# A minibinder for a Bacteroidota four helix bundle protein

A tyrosine stands out from a helix of the target, a four helix bundle protein from Bacteroidota, offering a binder both a ring to lean on and a hydroxyl for hydrogen bonding.

Target sequence: MTKVTRFEDLRCWQLARKLTFQVYTMSNQGQLAKDFDTRSQFKRAGLSIMNNIAEGFGRFSPKDFIKFLDYAAASCTEVKSMTYLMLDLSYFPAEDIESLQNQTEEAKASILAFIKYLRNKVGQ

Starting minibinder, 94 residues: SDEEEDKKKLAEILKFFETQDPKLLPEIFTDSELISLLDFAIEKYKEEPNNKAYKKIIEVIIEYLEENEKDLTKKQVKEVKELKKKYEKVLAEQ

Every verdict on binding here comes from assessing a predicted structure, so structures and outcomes alike are computed, not measured. Each variant makes one mutation in the template, meaning the best binder so far.

## Helix 1 and the loop after helix 2

Q: Binder Phe29, in the loop, only grazes target Arg11 and Tyr117. Is the phenylalanine 29 to valine variant predicted to bind less or more avidly than the template?

A: Less avidly, and it has no reliable placement on the target. The large ring may support the loop's shape in a way that valine cannot.

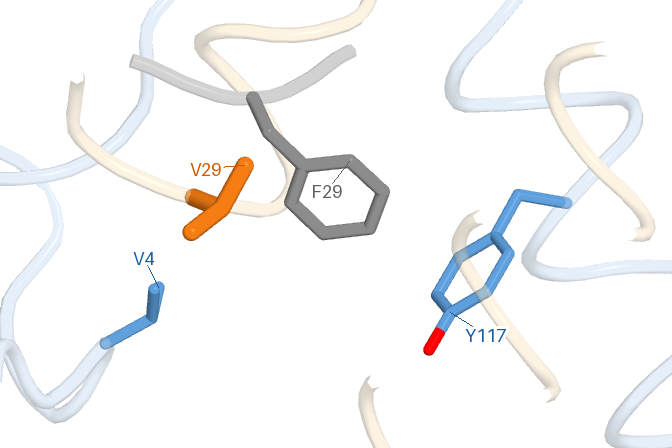
Phenylalanine 29 to valine laid onto the template's pose, with the old side chain gray, the new one orange, and target Val4 and Tyr117 blue. In every panel, a dashed line is a polar contact in that particular model; a bond that most other predictions lack is treated as absent in the text.

Q: Binder Asp6, in helix 1, rests against target Met1. If only predicted improvements are worth keeping, does aspartate 6 to glutamate qualify?

A: It doesn't; predicted binding goes down, and the pose becomes uncertain. The charge is unchanged, so the extra length may be the difficulty.

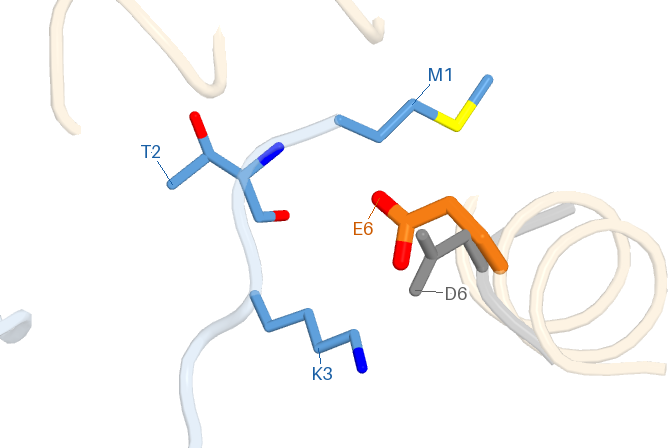
Aspartate 6 to glutamate laid onto the template's pose, near target Met1, Thr2 and Lys3.

Q: Binder Leu10, in helix 1, has no consistent target contact. Does leucine 10 to tryptophan enhance predicted affinity?

A: No, it diminishes it, and no convincing complex emerges. The bulky indole may disturb the binder's own packing.

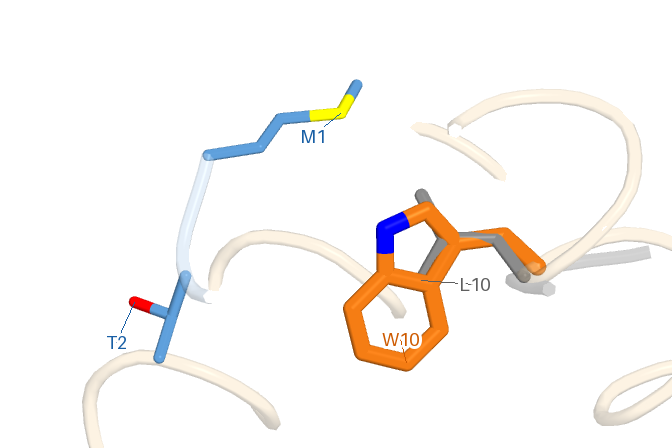
Leucine 10 to tryptophan laid onto the template's pose, near target Met1 and Thr2.

Q: Binder Ile13, in helix 1, brushes target Tyr117. Is modelled binding lower or higher after isoleucine 13 to leucine?

A: Lower, with no dependable pose. These side chains differ only in branching, which suggests that shape matters, though so light a contact does not explain the loss.

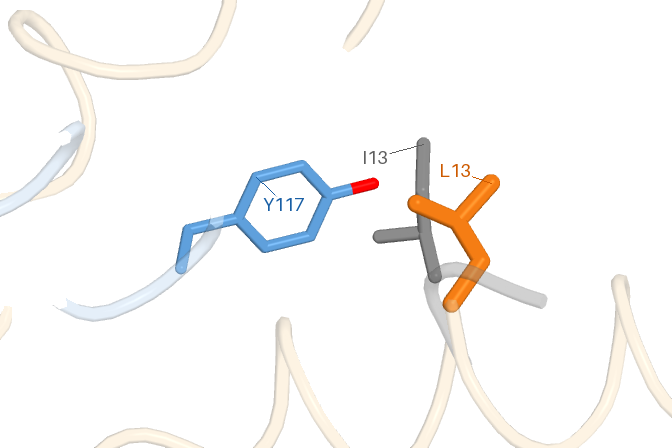
Isoleucine 13 to leucine laid onto the template's pose, beside target Tyr117.

## Helix 2 and the middle of helix 1

Q: Binder Glu27, in helix 2, forms a salt bridge with target Arg11 and lies against Ala113, while its backbone hydrogen bonds to target Arg11 and Ser110. What happens to binding with glutamate 27 to tryptophan?

A: It is predicted to deteriorate, and the binder's position is left in doubt. Tryptophan cannot form the salt bridge and may crowd this closely fitted spot.

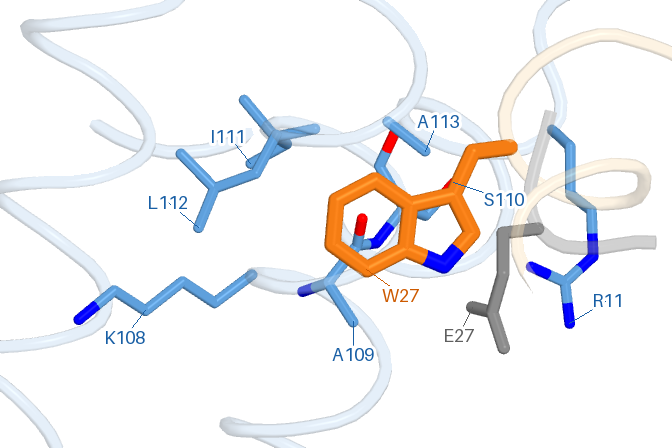
Glutamate 27 to tryptophan laid onto the template's pose, with target residues including Arg11, Ser110 and Ala113.

Q: Binder Glu12, in helix 1, has no regular partner on the target. Should the glutamate 12 to aspartate variant bind less or more avidly?

A: Less avidly, by prediction, and without a trustworthy pose. The contacts offer no explanation, though aspartate's shorter reach and weaker preference for helices could both contribute.

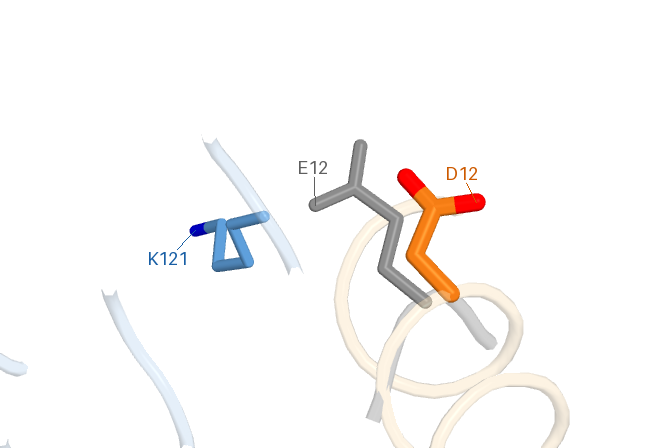
Glutamate 12 to aspartate laid onto the template's pose, near target Lys121.

Q: Binder Ile28, in helix 2, nestles against target Ala113, Phe114 and Tyr117. Does isoleucine 28 to lysine qualify as an improvement?

A: It doesn't; computed binding falls, and the variant finds no clear seat. Burying a charge against this largely nonpolar patch is probably costly.

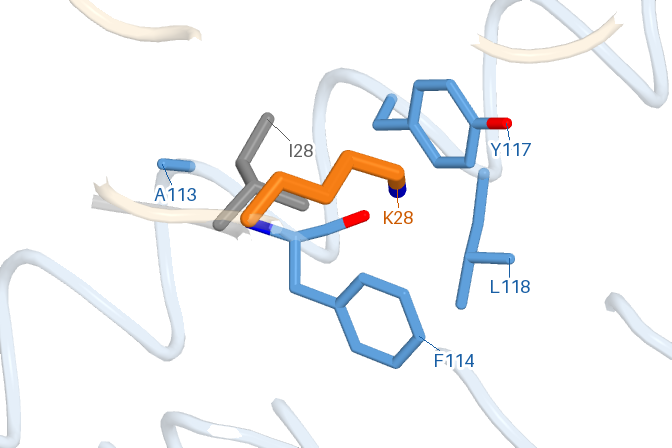
Isoleucine 28 to lysine laid onto the template's pose, facing target Ala113, Phe114, Tyr117 and Leu118.

Q: Return to binder Glu27, which meets target Arg11, Ser110 and Ala113. Does the glutamate 27 to serine variant show enhanced affinity?

A: No, predicted affinity is diminished, and the pose is unreliable. Since a small replacement loses as a large one does, glutamate's charge or reach may be what matters.

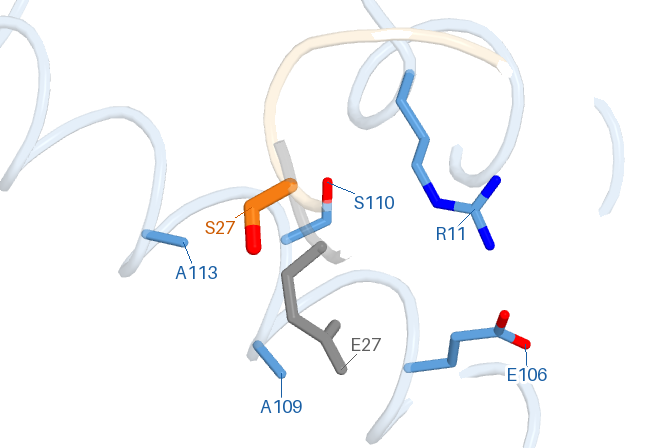
Glutamate 27 to serine, with target residues including Arg11, Ser110 and Ala113.

## Helices 2 and 3

Q: Binder Glu33, in helix 3, makes no lasting target contact. Is predicted binding lower or higher after glutamate 33 to alanine?

A: Higher, and this variant becomes the template. Ala33 rests against target Asp9, and the pose shifts. Binder Ile28 and Thr30 now make backbone-to-backbone hydrogen bonds with target Arg11 and Asp9, respectively, and binder Leu24 trades target Lys116 for Ala113. Target Arg11 loses its packing with binder Thr30 and its hydrogen bond to the Glu27 backbone. Removing a negative charge near target Asp9 plausibly relieves repulsion and lets the backbones pair.

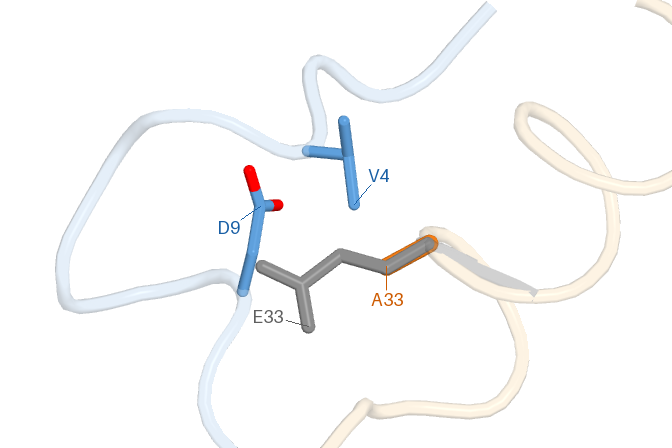
Glutamate 33 to alanine, with the old binder laid onto the new pose near target Val4 and Asp9.

Q: In this template, the backbone of binder Glu27 hydrogen bonds to target Ser110. What happens to binding with glutamate 27 to tyrosine?

A: It is expected to deteriorate, and no credible pose appears. A backbone bond alone does not explain a preference for glutamate, but all three replacements remove a negative charge near target Arg11, which may be their shared cost.

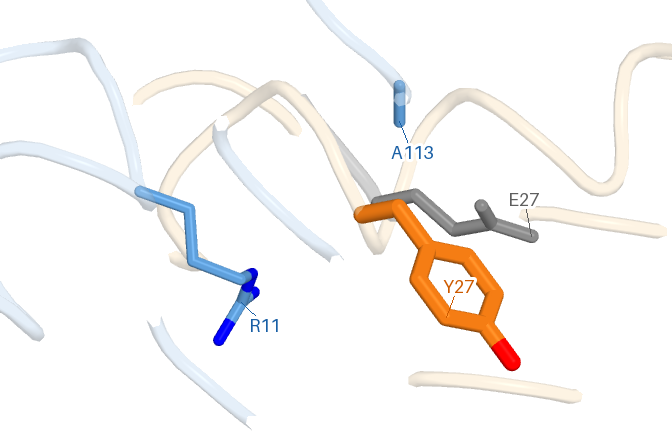
Glutamate 27 to tyrosine, beside target Arg11 and Ala113.

Q: Binder Leu24, in helix 2, leans on target Ala113 and Tyr117. Does the leucine 24 to asparagine variant bind less or more avidly?

A: About equally, in the prediction, so the template keeps leucine. Asn24 holds no persistent target contact, which suggests that the leucine's packing adds little.

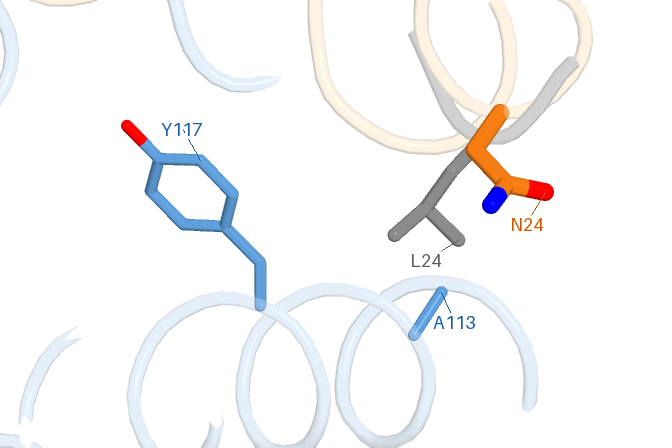
Leucine 24 to asparagine, near target Ala113 and Tyr117.

Q: Binder Pro26, in helix 2, lightly touches target Arg11. With room only for gains, does proline 26 to valine qualify?

A: It doesn't; predicted binding is essentially flat, and proline stays. The Val26 backbone hydrogen bonds to target Arg11, while binder Glu27 loses its backbone bond to target Ser110. The two changes may cancel.

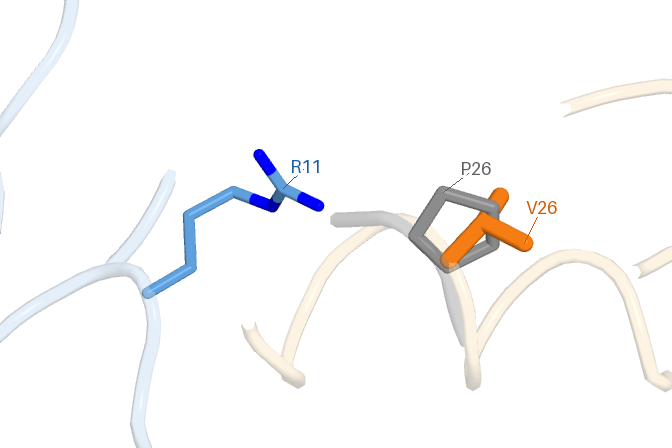
Proline 26 to valine, beside target Arg11.

## The face formed by helices 1 and 2

Q: Binder Phe16, in helix 1, lies against target Tyr117, Asn120, Lys121 and Gln124. Does phenylalanine 16 to aspartate enhance affinity?

A: Yes, predicted affinity is greatly enhanced, and Asp16 joins Ala33 in the template. Asp16 hydrogen bonds to target Tyr117 and forms a salt bridge with target Lys121, packing against both. Binder Glu12 gains its own salt bridge to that lysine, and binder Gln20 settles against target Tyr117 and hydrogen bonds to its backbone. This part of the target is polar and carries a positive charge, so a small acid probably complements it better than a nonpolar ring.

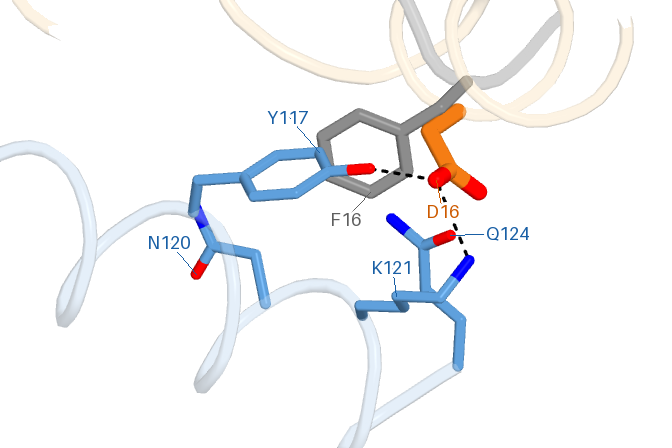
Phenylalanine 16 to aspartate, among target Tyr117, Asn120, Lys121 and Gln124.

Q: The backbone of binder Pro26 now hydrogen bonds to target Arg11. Is computed binding lower or higher after proline 26 to aspartate?

A: Lower. Asp26 scarcely reaches target Arg11, despite their opposite charges. Backbone placement, which proline and valine both seem to support, probably counts for more than charge here.

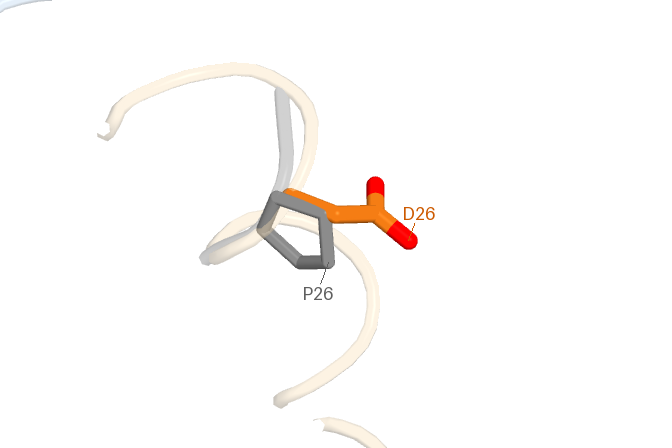
Proline 26 to aspartate, with no target residue close enough to be drawn.

Q: Binder Ile28 pairs backbones with target Arg11 and sits against target Ala113, Phe114 and Tyr117. What happens to binding with isoleucine 28 to tyrosine?

A: It is predicted to deteriorate. Tyr28 keeps those contacts, but binder Asp2 loses a salt bridge with target Lys3, and binder Gln20 loses hydrogen bonds to target Asn120 and the Tyr117 backbone. The larger side chain may nudge the binder out of alignment.

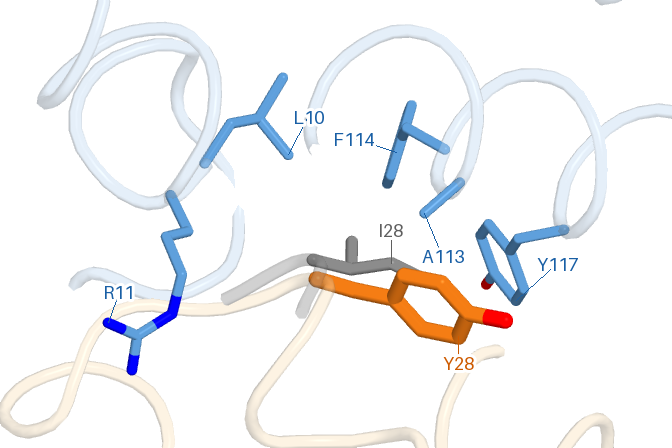
Isoleucine 28 to tyrosine, among target Leu10, Arg11, Ala113, Phe114 and Tyr117.

Q: Starting again from binder Ile28 and the same contacts, does the isoleucine 28 to phenylalanine variant bind less or more avidly?

A: Far less avidly, by prediction. The local contacts survive, binder Lys9 gains a hydrogen bond to the backbone of target Thr5, and binder Ser36 meets target Val4. However, target Lys3 loses its salt bridge with binder Asp2 and its packing with Asp6, and binder Gln20 loses its bond to the target Tyr117 backbone. A ring again seems to displace the binder, though the contacts do not explain why phenylalanine costs more than tyrosine.

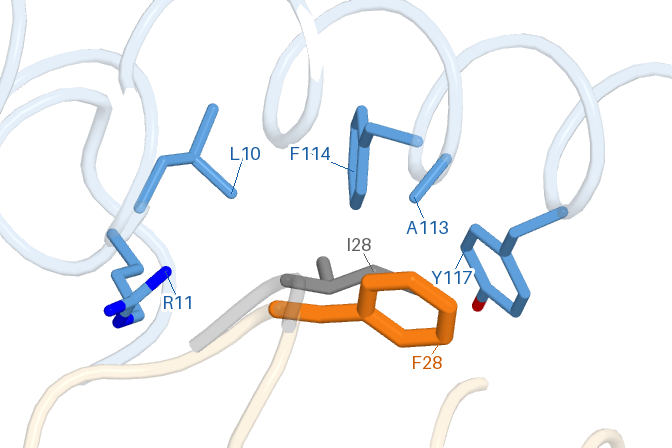
Isoleucine 28 to phenylalanine, among target Leu10, Arg11, Ala113, Phe114 and Tyr117.

Q: Binder Glu12 now forms a salt bridge with target Lys121. Does the glutamate 12 to tryptophan variant show enhanced affinity?

A: No, modelled affinity is diminished. Trp12 finds no stable partner on the target to replace the salt bridge. Taken with the aspartate variant, this suggests that both charge and length matter here.

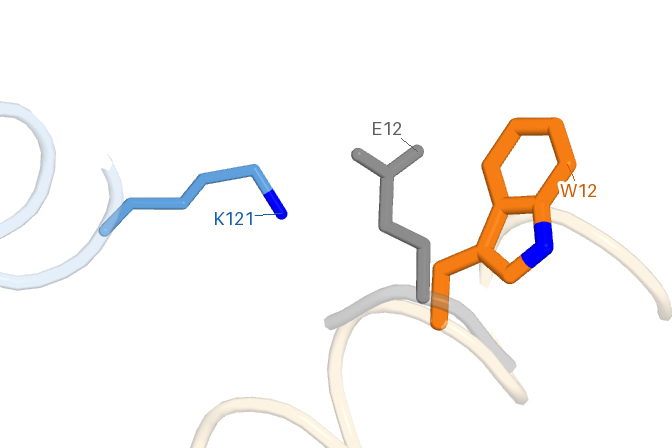
Glutamate 12 to tryptophan, near target Lys121.

## The whole interface

The best design carries glutamate 33 to alanine and phenylalanine 16 to aspartate. It is predicted to bind far better than the start, and its interface is modelled with confidence.

Final sequence: SDEEEDKKKLAEILKDFETQDPKLLPEIFTDSALISLLDFAIEKYKEEPNNKAYKKIIEVIIEYLEENEKDLTKKQVKEVKELKKKYEKVLAEQ

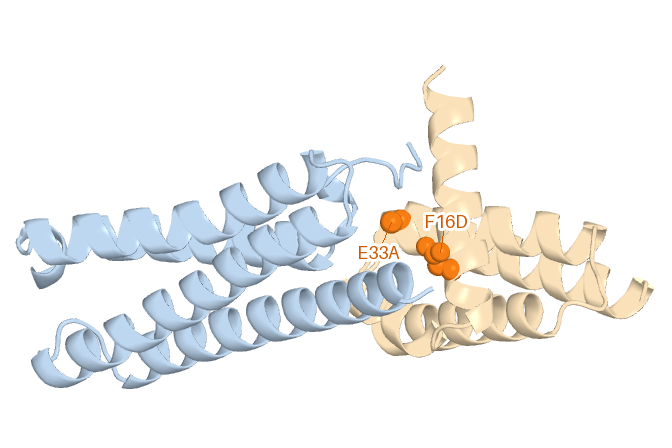
The final complex, with the target pale blue, the binder pale orange, and the changed side chains, Asp16 and Ala33, as orange spheres.

## What this target wants from a binder

The predictions favor a compact nonpolar centre with polar contacts on either side. At the centre, binder position 28 suits isoleucine, set against target Ala113, Phe114 and Tyr117. Lysine and the aromatic replacements fare worse, the latter even with their local contacts intact.

Toward target Tyr117 and Lys121, the predictions favor a short acid at binder position 16 and a longer one at 12. Toward target Asp9 and Arg11, they favor backbone pairing through binder positions 28 and 30, a small neutral side chain at 33, and glutamate at 27.

Binder positions 24 and 26 allow some latitude, accepting asparagine and valine respectively, while Asp6, Leu10, Ile13 and Phe29 each outrank the one alternative tried. The predictions argue against acids at 26 and 33, and against aromatic rings at 12, 16, 27 and 28.